The target was a bacterial DUF2383 domain-containing protein.

Target sequence: MAKMVGKQKDVAGLLNSLIEVDLDAIAAYEVAIERLDDDADQAQLGEFKGDHERHVRELQPLVTELGATPVEKADIKRVLIKGKVVLAAIVGDRLILVAMKTNEDDTNLAYDQALGRDDLPAHVRELLLRNRDDERRHLAYIEKRLAQYELTEPGEVEPPSRAQGAQASESDVAQAGEVPSTR

Starting binder: KSMLEQAQDAVRIVREAVGDDPELVLGQVNRLIIIFDEYAKLLPDSPDTRAARAYLERVQREYSQ

In silico complex, binder last:
Amino acid sequence: MAKMVGKQKDVAGLLNSLIEVDLDAIAAYEVAIERLDDDADQAQLGEFKGDHERHVRELQPLVTELGATPVEKADIKRVLIKGKVVLAAIVGDRLILVAMKTNEDDTNLAYDQALGRDDLPAHVRELLLRNRDDERRHLAYIEKRLAQYELTEPGEVEPPSRAQGAQASESDVAQAGEVPSTR
Amino acid sequence: KSMLEQAQDAVRIVREAVGDDPELVLGQVNRLIIIFDEYAKLLPDSPDTRAARAYLERVQREYSQ
Repeated sequence: MAKMVGKQKDVAGLLNSLIEVDLDAIAAYEVAIERLDDDADQAQLGEFKGDHERHVRELQPLVTELGATPVEKADIKRVLIKGKVVLAAIVGDRLILVAMKTNEDDTNLAYDQALGRDDLPAHVRELLLRNRDDERRHLAYIEKRLAQYELTEPGEVEPPSRAQGAQASESDVAQAGEVPSTR
Repeated sequence: KSMLEQAQDAVRIVREAVGDDPELVLGQVNRLIIIFDEYAKLLPDSPDTRAARAYLERVQREYSQ
């Protein structure tokens, strides 16, 4: 936008980067929830998706308070494509949960990096700490679920497989795919 | 479905989704390698897991020149 060009605030830009991270997580969670077979995992990941949605709603007003324009879902189509593509490309609950673990590792790292700044206003720092606690809780659940899968001893049994087919059809409409669809 | 078949299908879907941009394809393949490496830690070592990894590395090299 021509109006505020060149008046970047380091903290405001950082918060916009976190909004982008949370929006990518939401897109990945949408695909993962649709593709998981396990009902309990679907429900739990639904709650985690809701946490990321709340993070976006909490961060956007702070960007405005700091004098910048908050990122919105429509602004980060390329990031949403990235998160959606990987989840659409894999099959099986175990592999899906591994993918979500790597996504939550990235989100945790982003919040850790943000909290390393010395110039965060106190109310911003407090919010980021609470949001990072959510991300740590998400990661802990996923790791617990992965630990519960049986391990197969070498050479004794084929590796376990949960799902037999792809249900995602995102190759056709990325910008419309707020909800992945099976075709 | 074997791990190799899953890796091959994943690369095909990635190429379809991100089109002709080699940097975007490489970025997605790098993410697949991370995911498949984490998944392989949960499985016994096997010719299948090694083949899947080798395939993904080969694709990675192709797009890295």

All structures and outcomes here were predicted, and none was tested by experiment.

The first variant, isoleucine 35 to glutamate in the binder's second helix, was strongly disfavored by the calculation. Ile35 had rested against the target's Val86, Ala99 and Thr102, whereas the variant could not be placed reliably on the target. Burying a charge in this largely nonpolar patch was probably too costly.

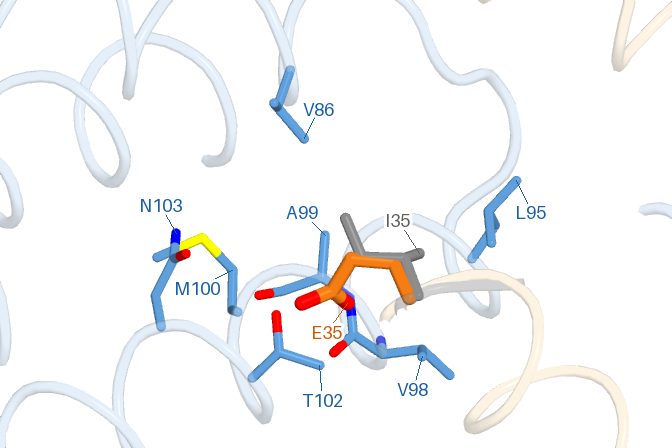
Isoleucine 35 (gray) to glutamate (orange), overlaid on the parent's pose near target Val86, Ala99 and Thr102 (blue). The close-ups each come from a single predicted structure, whose polar contacts are dashed; the discussion ignores those that don't recur across predictions.

Swapping isoleucine 35 to tryptophan was also heavily disfavored, and again no dependable pose emerged. Tryptophan is hydrophobic, but its broad rings may not have fitted the space that isoleucine filled.

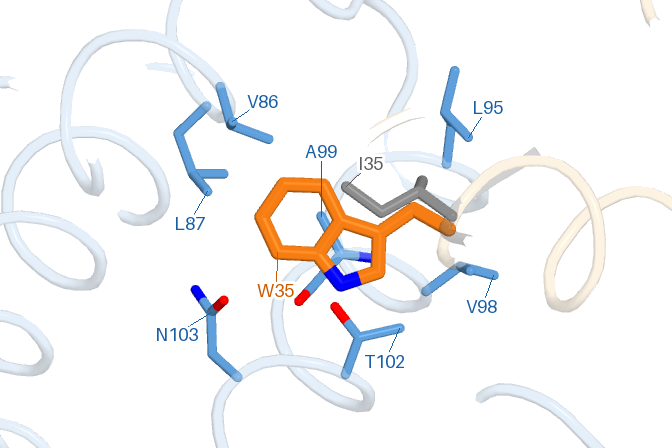
Isoleucine 35 to tryptophan, overlaid on the parent's pose near target Val86, Ala99 and Thr102.

The calculation disfavored arginine 31 to leucine. Although close to the target's like-charged Lys82, Arg31 had touched Val86, hydrogen-bonded to Asn103 and formed a salt bridge with Asp106. With leucine the pose became uncertain, perhaps because a short, nonpolar side chain suited these polar neighbors poorly.

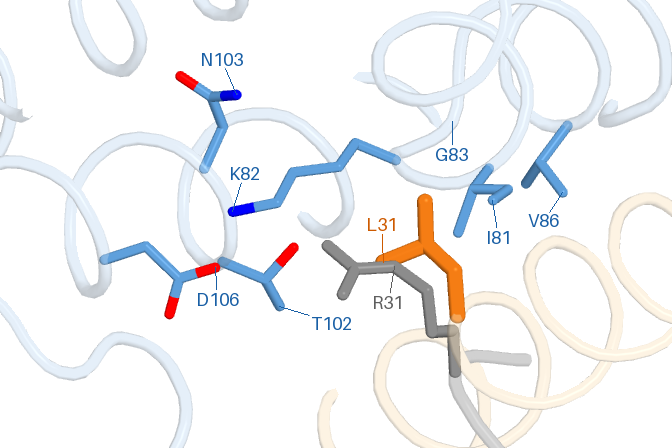
Arginine 31 to leucine, with target Lys82, Val86, Asn103 and Asp106.

A variant combining isoleucine 13 to tyrosine with glutamate 38 to glutamine was strongly favored and became the parent sequence. On the first helix, Ile13 had touched only the target's Ala89, while the tyrosine covered Ala88 too, plausibly because small alanines leave room for a ring. On the second, Gln38 gave up the glutamate's salt bridge with target Lys101 and lay against Thr102. Binder Leu24 also gained contact with target Lys77 and Ile81. Neither swap could be credited separately from this result.

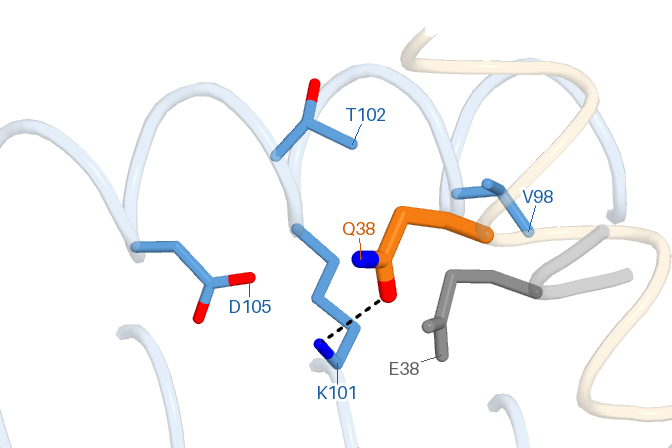
Glutamate 38 to glutamine, with target Val98, Lys101, Thr102 and Asp105.

Pairing leucine 24 to alanine with leucine 43 to histidine was disfavored by a wide margin. Ala24 kept no stable hold on the target where leucine had met Lys77 and Ile81. In the loop after the second helix, His43 traded contact with target Pro154 for a hydrogen bond to Arg94. Lost nonpolar contact at either site could have been responsible.

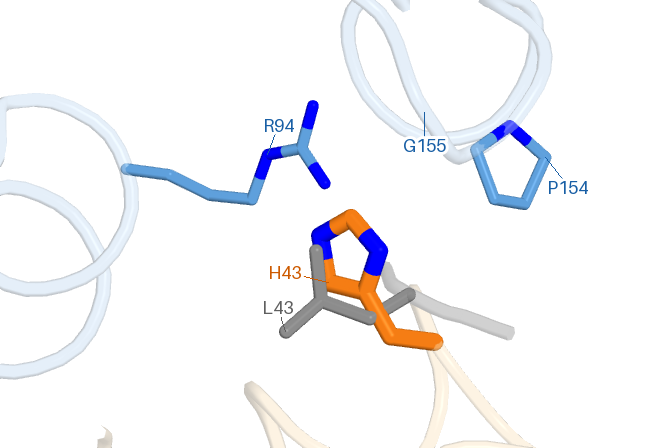
Leucine 43 to histidine near target Arg94 and Pro154, with the parent overlaid on the new pose.

Leucine 43 to phenylalanine was favored by the calculation and carried forward. Where leucine had reached only the target's Pro154, the ring settled against Arg94, Leu146, Tyr149 and Glu150. Leucine, tyrosine and the carbon stems of charged residues can all cradle an aromatic ring, which likely explained the gain, even though binder Leu24 lost its contacts.

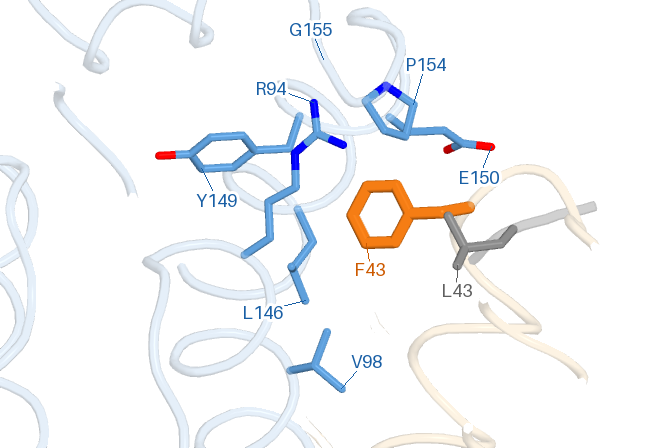
Leucine 43 to phenylalanine, with target Arg94, Leu146, Tyr149, Glu150 and Pro154.

Changing isoleucine 35 to methionine was sharply disfavored. In the parent sequence, Ile35 now sat among the target's Val86, Leu95, Val98 and Ala99, but methionine gave no trustworthy pose. Together with the glutamate and tryptophan results, this suggested a need for compact, branched shape as well as hydrophobicity.

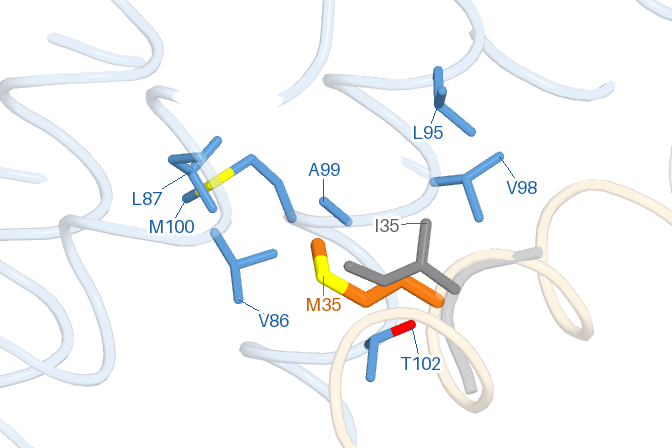
Isoleucine 35 to methionine, overlaid on the parent's pose near target Val86, Leu95, Val98 and Ala99.

The calculation was essentially indifferent to arginine 31 to lysine, and the parent sequence was retained. Lys31 still touched the target's Val86 but lost the hydrogen bond to Asn103 and the salt bridge with Asp106. Those particular bonds therefore seemed dispensable. Given the leucine result, a long, positively charged side chain may have been what mattered.

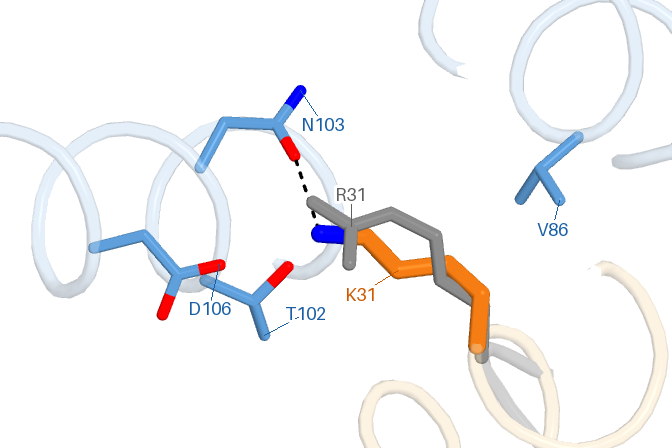
Arginine 31 to lysine, with target Val86, Thr102, Asn103 and Asp106.

Tyrosine 13 to valine together with phenylalanine 43 to lysine was strongly disfavored. Tyr13 had spanned the target's Val85, Ala88 and Ala89, of which valine reached only Ala89. Lys43 left the site formed by Arg94, Leu146, Tyr149 and Glu150 and merely grazed Pro154. Both rings were removed at once, so their shares of the loss were unclear.

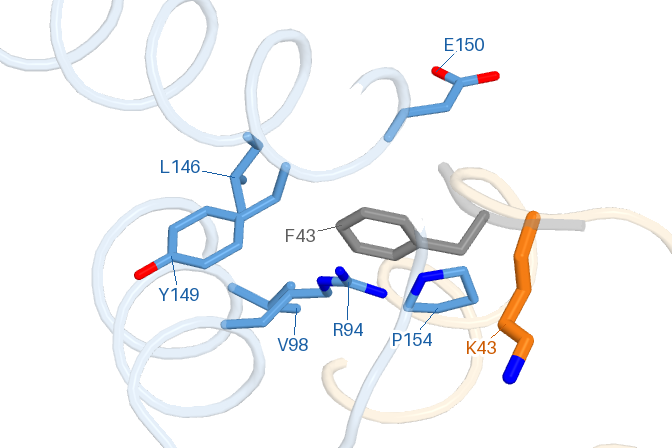
Phenylalanine 43 to lysine, with target Arg94, Leu146, Tyr149, Glu150 and Pro154.

On the second helix, glutamine 28 to lysine was heavily disfavored by the calculation. Gln28 had lain against the target's Lys82 and Val85, whereas Lys28 met Val85 and Val86 in a shifted pose, and binder Ile35 lost touch with target Val98. A positive charge beside Lys82 and two valines may have displaced the helix.

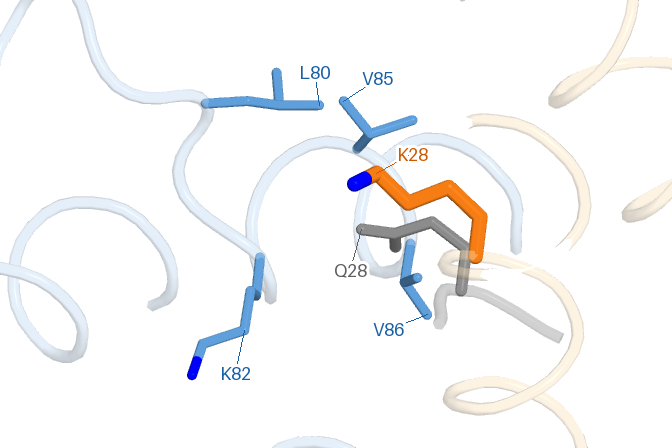
Glutamine 28 to lysine, with target Lys82, Val85 and Val86.

The variant with glutamine 28 to leucine was favored and became the parent sequence. Leu28 nestled against the target's Ile81, Val85 and Val86, a hydrophobic surface that presumably suited it better than either glutamine or lysine. Nearby, binder Leu24 regained target Lys77 and Ile81, and binder Asp21 formed a salt bridge with Lys77.

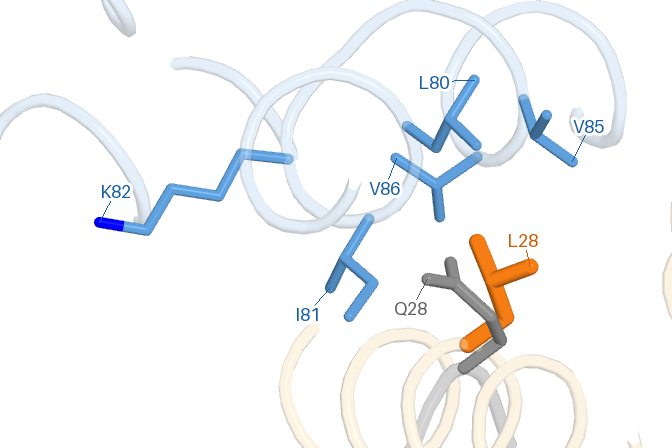
Glutamine 28 to leucine, with target Ile81, Lys82, Val85 and Val86.

Made alone, tyrosine 13 to valine was disfavored. Valine again kept the target's Ala89 but lost Val85 and Ala88, and binder Asp21 and Leu24 let go of target Lys77. This isolated a benefit of tyrosine over valine, probably its broader coverage of the target helix.

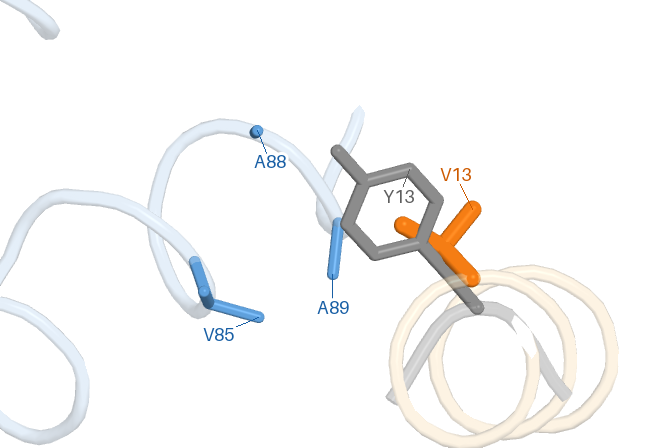
Tyrosine 13 to valine, with target Val85, Ala88 and Ala89.

Leucine 42 to glutamine made no real difference to the calculation and was not kept. At the end of the second helix, Leu42 had leaned on the target's Lys101, while Gln42 touched Leu146 instead. The position apparently did not depend on a hydrophobic side chain.

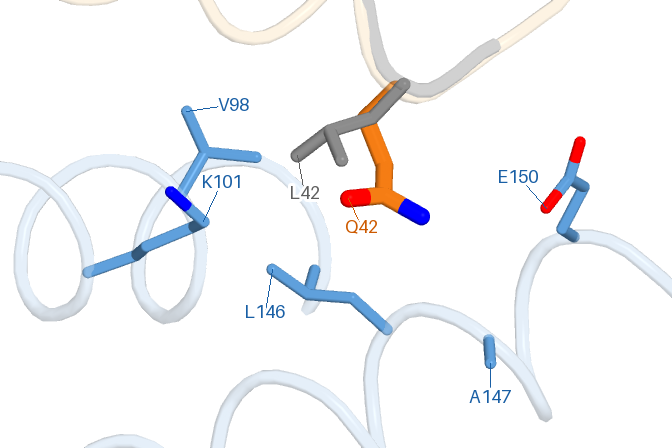
Leucine 42 to glutamine, with target Lys101 and Leu146.

The calculation disfavored phenylalanine 36 to lysine. Phe36, on the second helix, had pressed against the target's Leu95, which lysine only brushed. Binder Asp21 and Leu24 also lost their contacts, though Leu24 picked up target Lys82. A flexible, charged chain was probably a poorer cover for Leu95 than the ring.

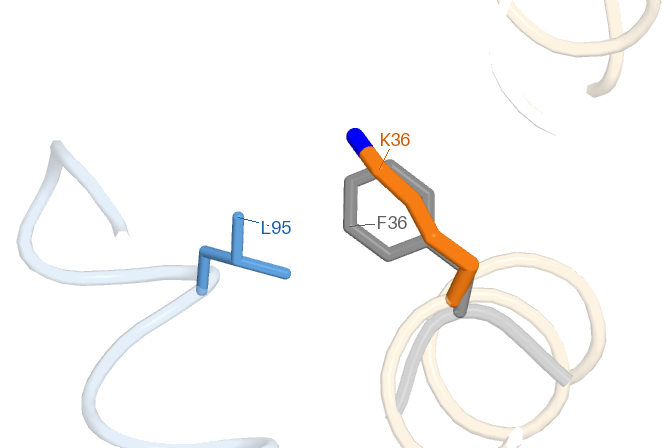
Phenylalanine 36 to lysine, with target Leu95.

In the first helix, alanine 10 to isoleucine was disfavored. Ile10 kept the alanine's contact with the target's Ala89 and added Ile90, but binder Leu28 lost target Val86, and binder Arg31 lost its contact with Lys82 and a hydrogen bond to Thr102. The extra bulk may have disturbed the seating of the neighboring helix.

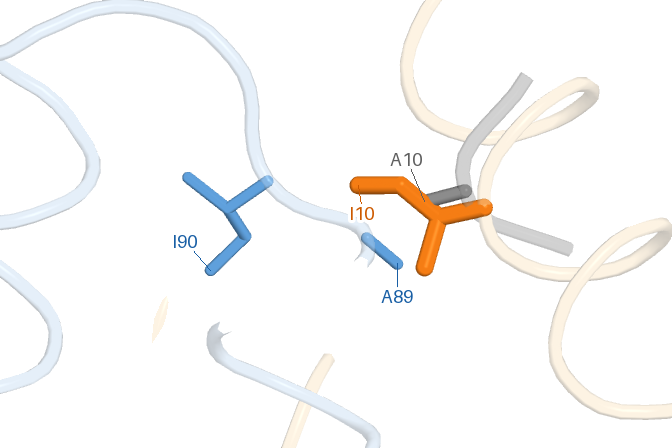
Alanine 10 to isoleucine, with target Ala89 and Ile90.

The best design overall carried isoleucine 13 to tyrosine, glutamine 28 to leucine, glutamate 38 to glutamine and leucine 43 to phenylalanine. It was strongly favored over the starting binder, and its interface was predicted with confidence.

Final binder: KSMLEQAQDAVRYVREAVGDDPELVLGLVNRLIIIFDQYAKLFPDSPDTRAARAYLERVQREYSQ

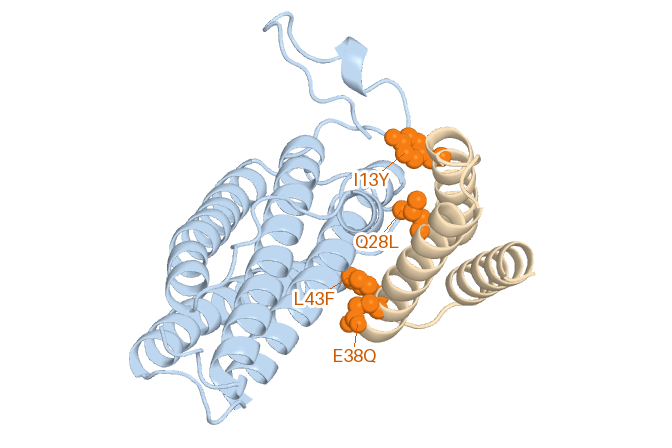
The final complex, with the target in pale blue, the binder in pale orange and the side chains changed from the start as orange spheres.

Against this target, the predictions favored well-fitted hydrophobic side chains along the binder's second helix: Leu28 against target Ile81, Val85 and Val86, Ile35 against Leu95 and Ala99, and Phe36 over Leu95. They also favored aromatic rings at binder position 13, across target Val85, Ala88 and Ala89, and at position 43, among Arg94, Leu146, Tyr149 and Glu150. Position 31, near target Asp106, did better with arginine or lysine than with leucine, and position 10 did better small. Position 42 accepted leucine or glutamine, while the individual worth of Leu24 and Gln38 remained unresolved. The predictions argued against lysine at 28 or 36, valine at 13, added bulk at 10, and every replacement tried for Ile35, even the hydrophobic ones.